# Fitting a minibinder to an ArsR-type protein

The binder covers a largely nonpolar surface of the HTH arsR-type domain-containing protein from Maritalea, formed by helices and loops near both ends of the target chain.

Target sequence: MLSREQIEDAASLAHAFSSTTRMQILLELLQGERCVEELSKLTEYNAANCSQHLQLLRRLKIVRAFRRGHSNFYCLEHTEHVRSVLCALSQQSEV

The starting design is a three-helix minibinder of 64 residues: SLSLEEKMRVFKAIYDTLMAAARKSGSREAEEQVLEVVEELFESFRPGASEEELRRFREAMLRQ

Predicted starting complex, target first:
């Protein structure tokens, strides 16, 4: 039987990837830590929009935030399943 | 909003990750459960998916 945690993690990832904006944010975070301003520039979505998506991703336990100076930075959670799915998607999009 | 092809890639990645974990555990019951779980998630995103869409979904998940 699949564990409750495995089922919940799969559901969280499906929810996270239901938005093109969130998928773009996550692929940028796979490349490194970013603040909201950097993500806004990299994805071409405004900072408020990016912040709303990051709050959802944080609630889903897919990203975490930390302070550096006066700014909040975001990175991927260290869970193996999040990184495995993102790496697989990144490889599928490579030419 | 994601295209159907993009959604299929997302669900394939989730399926493959769950299947790898199920195979590592050695549980045949877990392996048999993976498709059911992932299909239920797909249906929750796309209520009323056509029979052809579900057939294509299952085919995509089972492809090696």
């Amino acid at each position: 039987m699949l564990s409750r945690e495995q089922i919940e993690d799969a559901a969280s990832l499906a929810h996270a990837f239901s938005s093109t904006t969130r998928m773009q944010i996550l692929l940028e975070l796979l490349q490194g830590e970013r603040c909201v301003e950097e993500l806004s520039k990299l994805t071409e979505y405004n900072a408020a929009n990016c912040s709303q998506h990051l709050q959802l991703l944080r609630r889903l336990k897919i990203v975490r935030a930390f302070r550096r100076g006066h700014s909040n930075f975001y990175c991927l959670e260290h869970t193996e399943h999040v990184r495995s799915v993102l790496c697989a998607l990144s490889q599928q999009s490579e030419v | 909003s994601l295209s159907l092809e993009e959604k299929m890639r997302v669900f394939k990645a989730i399926y493959d990750t769950l299947m790898a974990a199920a195979r590592k555990s050695g549980s045949r019951e877990a392996e048999e459960q993976v498709l059911e779980v992932v299909e239920e998630l797909f249906e929750s995103f796309r209520p009323g998916a056509s029979e052809e869409e579900l057939r294509r979904f299952r085919e995509a998940m089972l492809r090696q």

All structures and outcomes described here are computed, and none has been measured. Each step makes one or more swaps in the current lead, meaning the best binder so far.

## 1. What follows from swapping Ala13 to Ser, Glu29 to Asp and Leu41 to Glu?

The variant is predicted to bind far worse, and it cannot be placed reliably on the target. In the current lead, Leu41 rests on target Ala10 and Ala11, Ala13 meets target Val85 and Leu89, and Glu29 only grazes the target. Putting polar groups against these nonpolar patches is the likely cost.

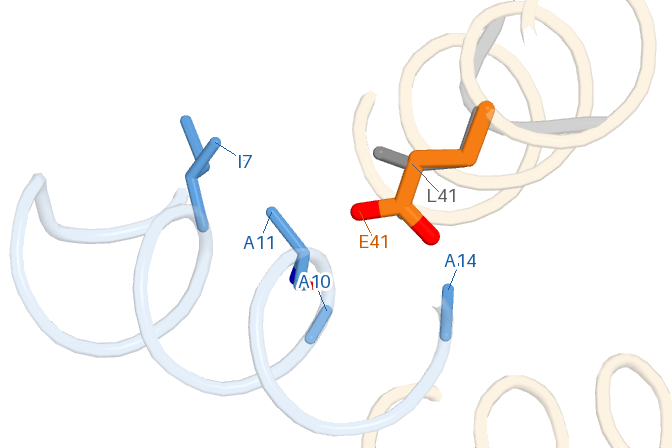
Leu41 to Glu overlaid on the earlier pose, with the old side chain gray, the new one orange, and target Ile7, Ala10, Ala11 and Ala14 blue. Dashes in these pictures mark polar contacts in a single prediction; the text counts only contacts that most of the models share.

## 2. How do Glu5 to Ala and Gln33 to Glu fare?

They are predicted to destabilize the complex greatly. Glu5 has no lasting contact, while Gln33 lies against target Met1 and Leu2 and hydrogen-bonds to the latter's backbone. The variant's position is uncertain, and the old contacts do not explain the loss.

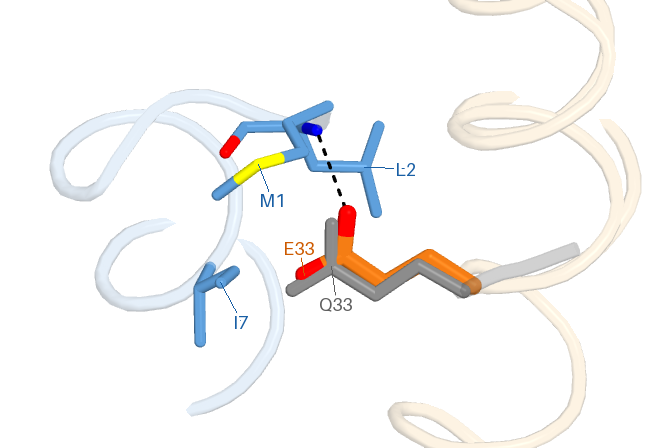
Gln33 to Glu beside target Met1, Leu2 and Ile7.

## 3. What about Arg9 to Tyr, Val10 to Ala and Glu29 to Lys?

This design is predicted to bind much worse, with no dependable bound arrangement. Val10 sits against target Phe17 and Leu89, so the smaller alanine may leave a hydrophobic gap. Replacing Arg9, which touches target Gln92, could also contribute.

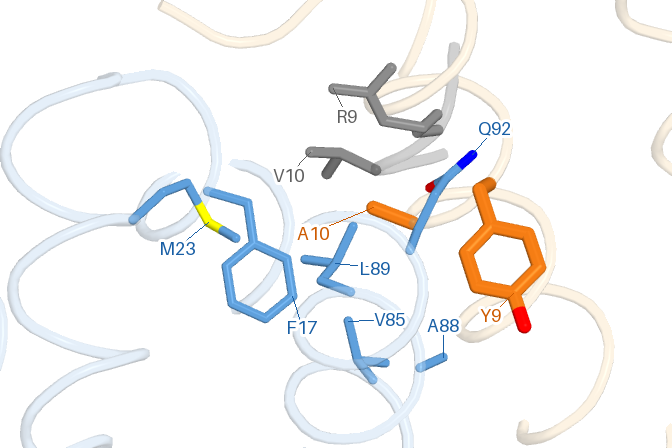
Val10 to Ala and Arg9 to Tyr near target Phe17, Leu89 and Gln92.

## 4. What comes of Ser1 to Gln, Val10 to Tyr and Ile14 to Tyr?

Together they are predicted to destabilize the complex severely, leaving its geometry unresolved. Ser1 is peripheral, but Ile14 nestles among target Ala10, Leu13, Ala14 and Val85, one helical turn from binder Val10. Two bulky tyrosines probably overcrowd this close-fitting face.

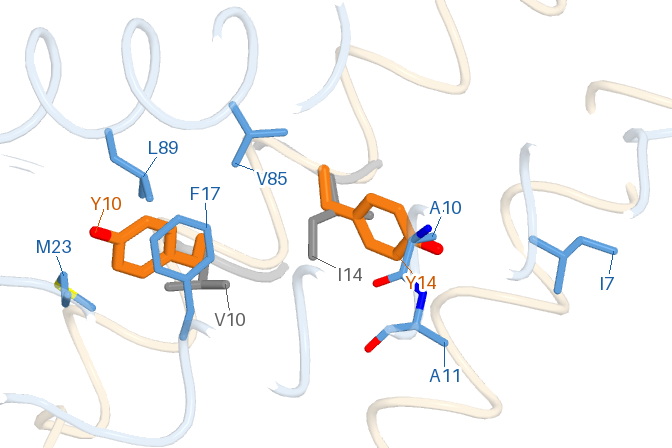
Ile14 to Tyr and Val10 to Tyr overlaid on the earlier pose, near target Ala10, Phe17 and Val85.

## 5. How does the binder take Arg9 to Gln, Thr17 to Phe and Gln33 to Arg?

It is predicted to bind far worse, and no trustworthy pose emerges. Phenylalanine may be too large where Thr17 meets target His81 and Val85. Arginine may also disturb the hydrogen bond from position 33 to the target backbone, and the effects cannot be separated.

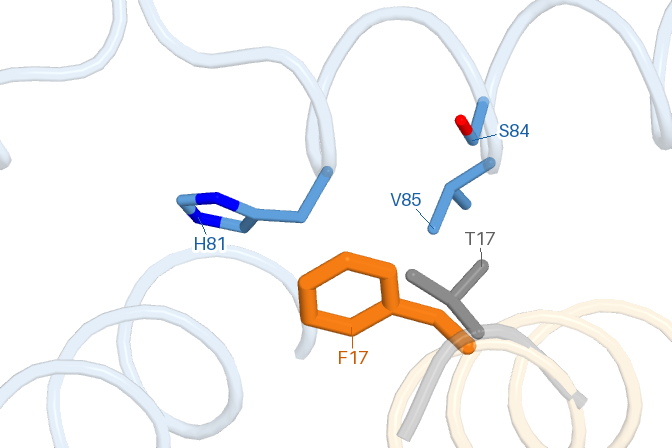
Thr17 to Phe beside target His81, Ser84 and Val85.

## 6. What does Ile14 to Glu do alone?

This swap is predicted to destabilize the complex sharply, and the binder loses its defined placement. Isoleucine fills a nonpolar patch made by target Ala10, Leu13, Ala14 and Val85. Burying a carboxylate there would strip away its water with little compensation, which likely explains the result.

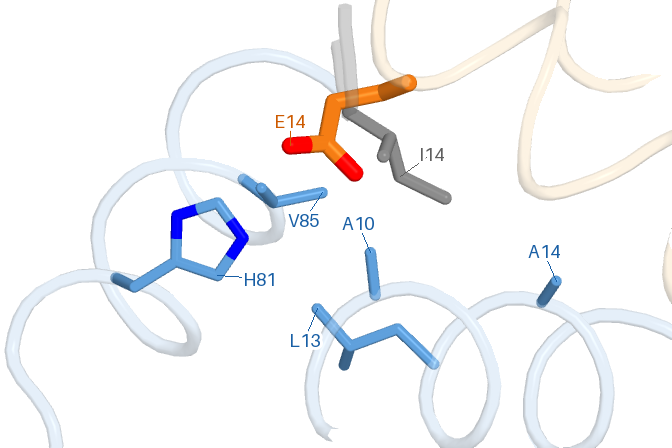
Ile14 to Glu among target Ala10, Leu13, Ala14 and Val85.

## 7. Where do Gln33 to Glu, Phe45 to Glu and Ala60 to Phe leave the design?

It is predicted to bind better and becomes the current lead. Glu45 keeps phenylalanine's contacts with target Ala14 and His15 and adds a hydrogen bond to His15, a plausible source of the gain. Glu33 preserves glutamine's contacts, Phe60 makes no steady contact, and binder Arg9 loosens from target Gln92. No swap can be credited individually.

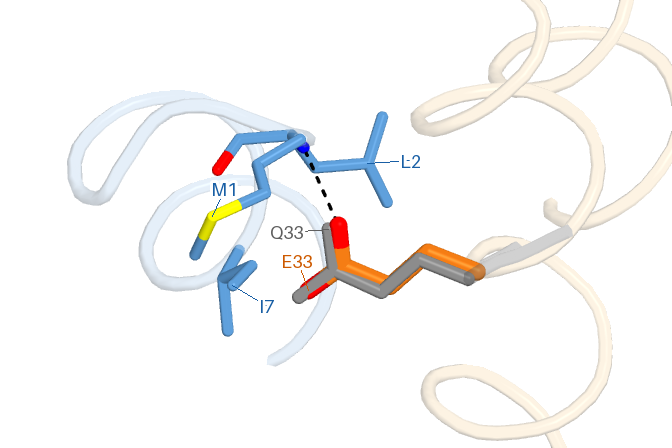
Gln33 to Glu with target Met1, Leu2 and Ile7.

## 8. What happens with Ala13 to Glu and Ile14 to Asn?

The pair is predicted to destabilize the complex greatly, with no clear docking position. Ala13 touches target Leu89, and Ile14 occupies the patch around target Leu13. Both replacements are polar and probably suit this oily surface poorly.

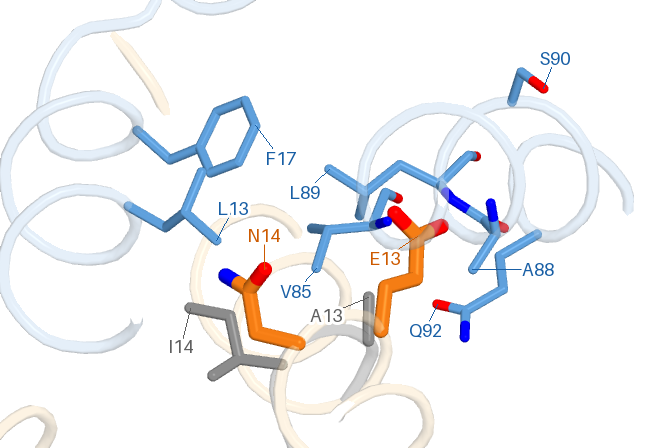
Ile14 to Asn and Ala13 to Glu overlaid on the earlier pose, near target Leu13, Val85 and Leu89.

## 9. How do Leu2 to Ser, Arg9 to Tyr and Glu33 to Phe turn out?

The variant is predicted to bind much worse, and its contacts cannot be assigned. Binder Leu2 covers target Ser18, Thr20 and Met23, an area that serine may be too small to span. Phenylalanine also lacks the side-chain hydrogen bonding available to Glu33.

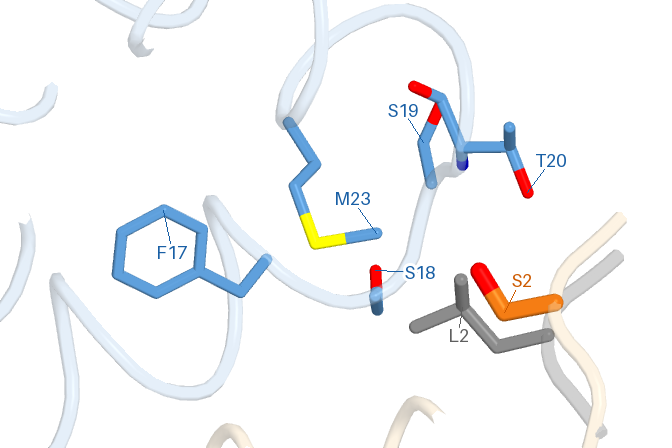
Leu2 to Ser overlaid on the earlier pose, beside target Ser18, Thr20 and Met23.

## 10. What is the effect of Glu33 to Arg and Glu45 to Arg?

These charge reversals are predicted to destabilize the complex heavily, leaving no reliable pose. The glutamates hydrogen-bond to the target's Leu2 backbone and His15, respectively. Arginine's side chain donates hydrogen bonds where glutamate's accepts them, so both links may fail.

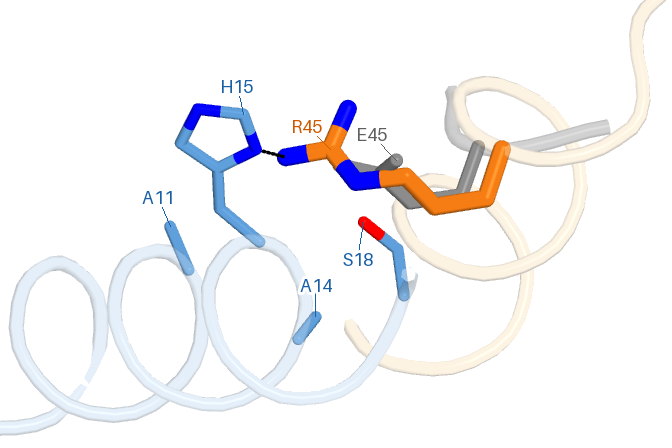
Glu45 to Arg near target Ala14, His15 and Ser18.

## 11. What results from Glu59 to Ala?

The design is predicted to bind about as well as before, and the swap is not kept. Neither side chain at this third-helix position steadily touches the target, which fits the lack of change.

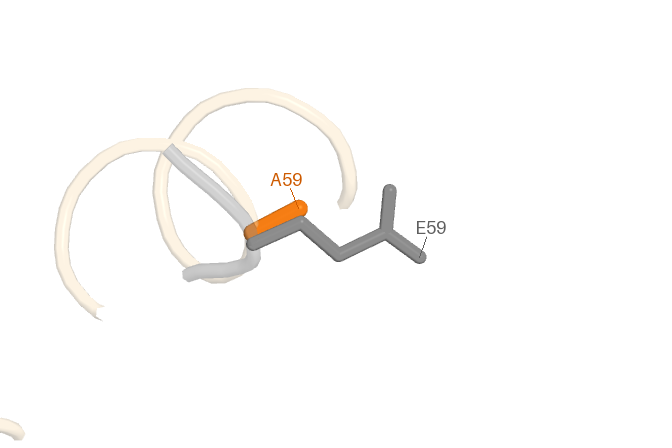
Glu59 to Ala, with no target residue near enough to draw.

## 12. What about Ser1 to Thr with Glu45 to Pro?

This version is predicted to bind far worse and finds no convincing placement. Ser1 only brushes target Thr20, so proline is the likelier cause. It cannot reproduce the hydrogen bond to target His15 and may distort the binder's second helix.

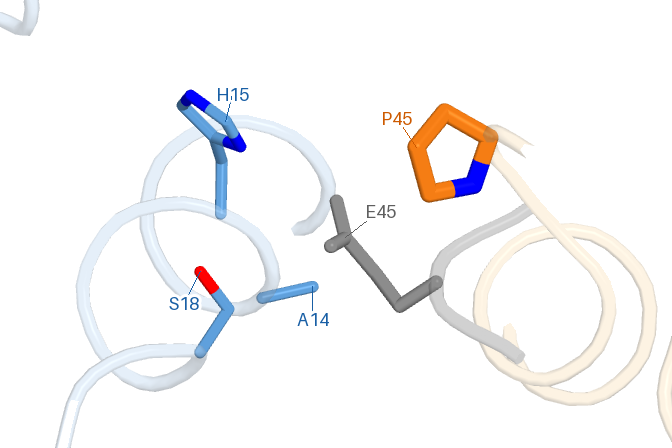
Glu45 to Pro overlaid on the earlier pose, by target Ala14, His15 and Ser18.

## 13. How does Glu6 to Met fare?

It is predicted to stabilize the complex and joins the current lead. Glu6 has no steady partner, whereas Met6 reaches target Met23, so added hydrophobic contact probably explains the gain. Elsewhere, binder Leu18 settles against target Gln6 and Ala10, while binder Thr17 slips off target Val85.

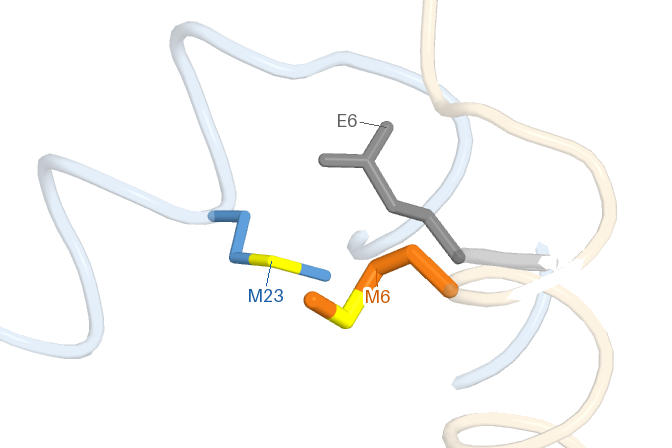
Glu6 to Met beside target Met23.

## 14. What follows from Thr17 to Val and Glu33 to Lys?

The design is predicted to bind much worse. Val17 keeps target His81 and adds Ser84 and Val85, but Lys33 loses the backbone hydrogen bond to target Leu2 and hardly reaches that residue. Binder Leu18 also leaves target Gln6. These losses seem to outweigh both the added packing and a new bond from binder Arg9 to the target's Gln92 backbone.

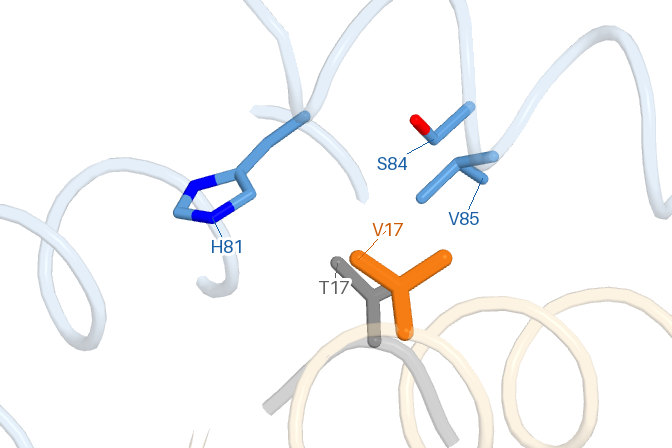
Thr17 to Val facing target His81, Ser84 and Val85.

## 15. What do Arg9 to Leu, Glu29 to Gly and Glu33 to Asp do?

They are predicted to destabilize the complex greatly. Leu9 touches target Leu89 and Gln92 but gives up arginine's hydrogen bond to Gln92. Asp33, perhaps too short, loses the bond to target Leu2, and binder Ala30 also parts from that residue. Gly29 loses a faint contact with target Met1 and may loosen its helix.

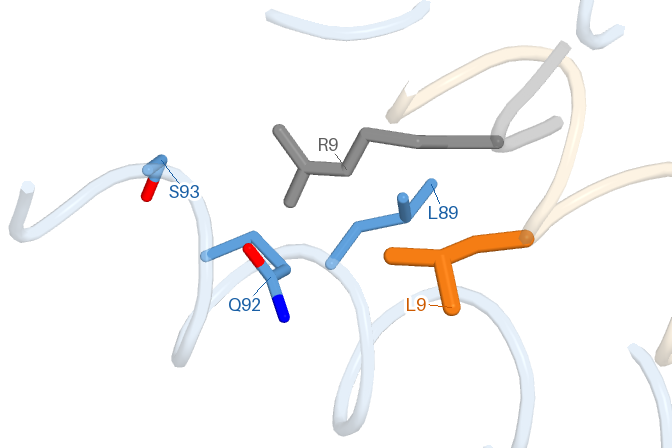
Arg9 to Leu near target Leu89, Gln92 and Ser93.

## 16. What comes of Thr17 to Ile and Glu36 to Asp?

The variant is predicted to bind far better, and both swaps enter the current lead. Ile17 meets target His81 as threonine does, position 36 stays off the interface, and binder Val10 gains contact with target Val85. A more hydrophobic residue at 17 may suit this spot, though such modest contact changes do not explain the size of the gain.

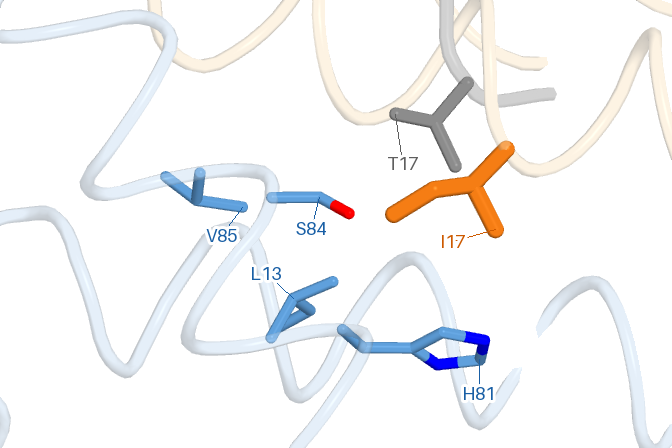
Thr17 to Ile among target Leu13, His81, Ser84 and Val85.

## 17. How do Glu5 to Ala, Phe11 to Met and Arg46 to Phe turn out?

They are predicted to stabilize the complex, and all are carried forward. Position 5 goes from skimming target Gln92 to resting on Val95. Met11 retains the contact with target Ala14, and Phe46 reaches target Ser18 where arginine has no steady partner.

Binder Met6 and Met8 also gain target Leu89 and Val95, respectively, and Arg9 bonds to the target's Ser93 backbone. A closer hold on the target's tail may account for the improvement.

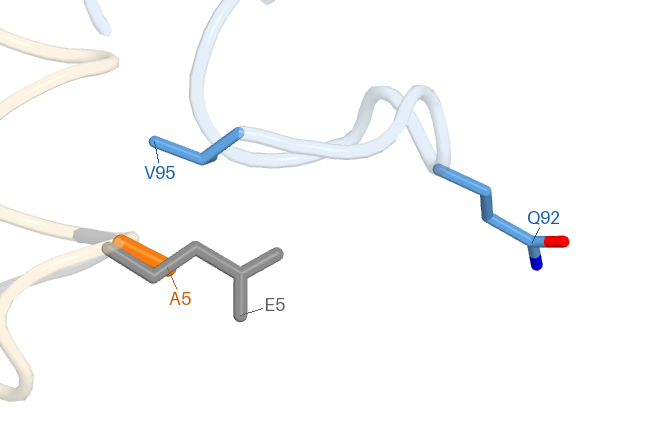
Glu5 to Ala beside target Gln92 and Val95.

## 18. What happens with Glu33 to Gln?

The swap is predicted to leave binding essentially unchanged, so Glu33 stays. Both residues lie against target Met1 and Leu2 and hydrogen-bond to the Leu2 backbone. This suggests that reach and hydrogen bonding matter more here than negative charge.

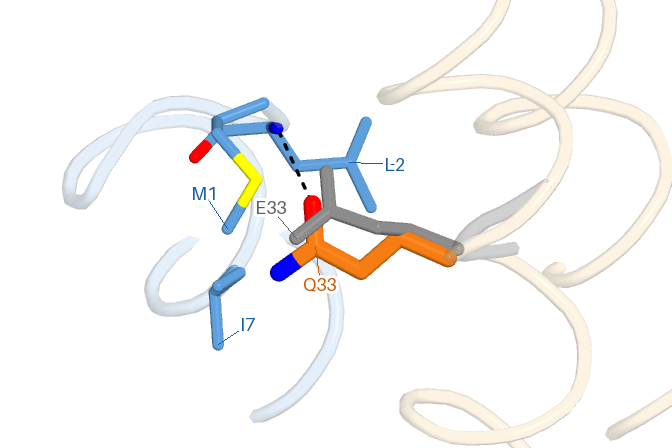
Glu33 to Gln next to target Met1, Leu2 and Ile7.

## 19. What is the effect of Ala5 to Ile and Leu18 to Glu?

The design is predicted to bind far worse, with its position on the target in doubt. Leu18 lies on target Gln6 and Ala10, where a partly buried charge would probably be costly. Isoleucine might also crowd target Val95, which Ala5 touches.

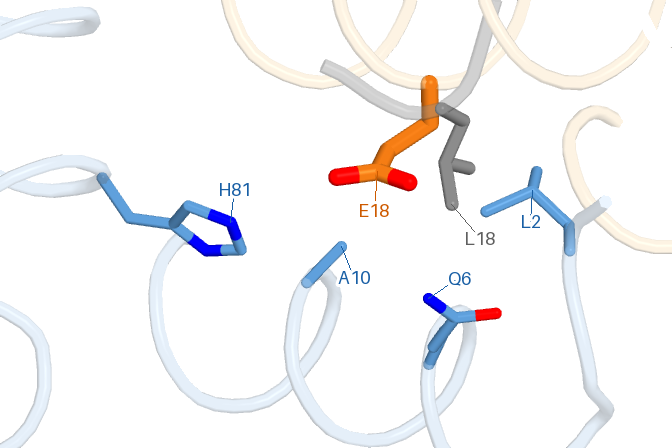
Leu18 to Glu near target Leu2, Gln6, Ala10 and His81.

## Which design comes out best?

The design from step 17, which also carries the swaps from steps 7, 13 and 16, is predicted to bind far better than the start, with a confidently modelled interface. It includes both swaps that fare badly in step 2, so their effect appears to depend on the surrounding sequence.

Final sequence: SLSLAMKMRVMKAIYDILMAAARKSGSREAEEEVLDVVEELFESEFPGASEEELRRFREFMLRQ

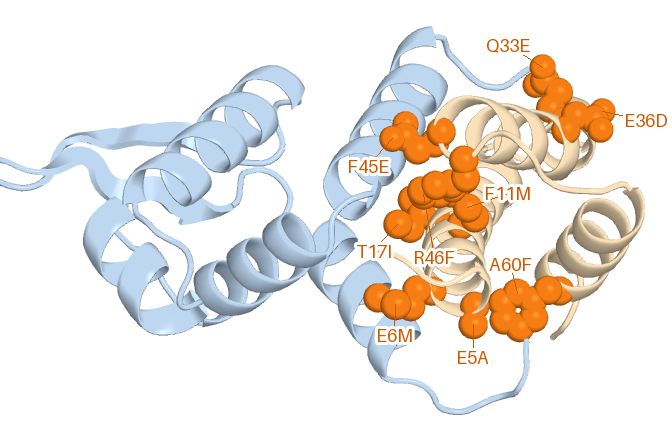
The final complex, with the target pale blue, the binder pale orange and side chains that differ from the start as orange spheres.

## What does this target want from a binder?

The predictions favor a close-fitting hydrophobic center. Binder Val10, Ala13, Ile14, Ile17, Leu18 and Leu41 cover the target helices around Ala10, Ala14, Phe17, His81 and Val85, with the clearest evidence for Ile14. Nonpolar side chains also extend the interface: binder Leu2 and Met6 meet target Met23, while Ala5, Met8 and Phe60 gather around target Val95.

At the edges, the predictions favor well-placed hydrogen bonds. Binder position 33 takes Glu or Gln to reach the target's Leu2 backbone, Glu45 pairs with target His15 and Ser18, and Arg9 holds target Gln91 and Ser93.

They argue most directly against a negative charge at binder position 14. Judging from combined swaps, they also disfavor polar residues or bulky aromatics in the hydrophobic center, shorter, aromatic or positive side chains at 33, and arginine or proline at 45.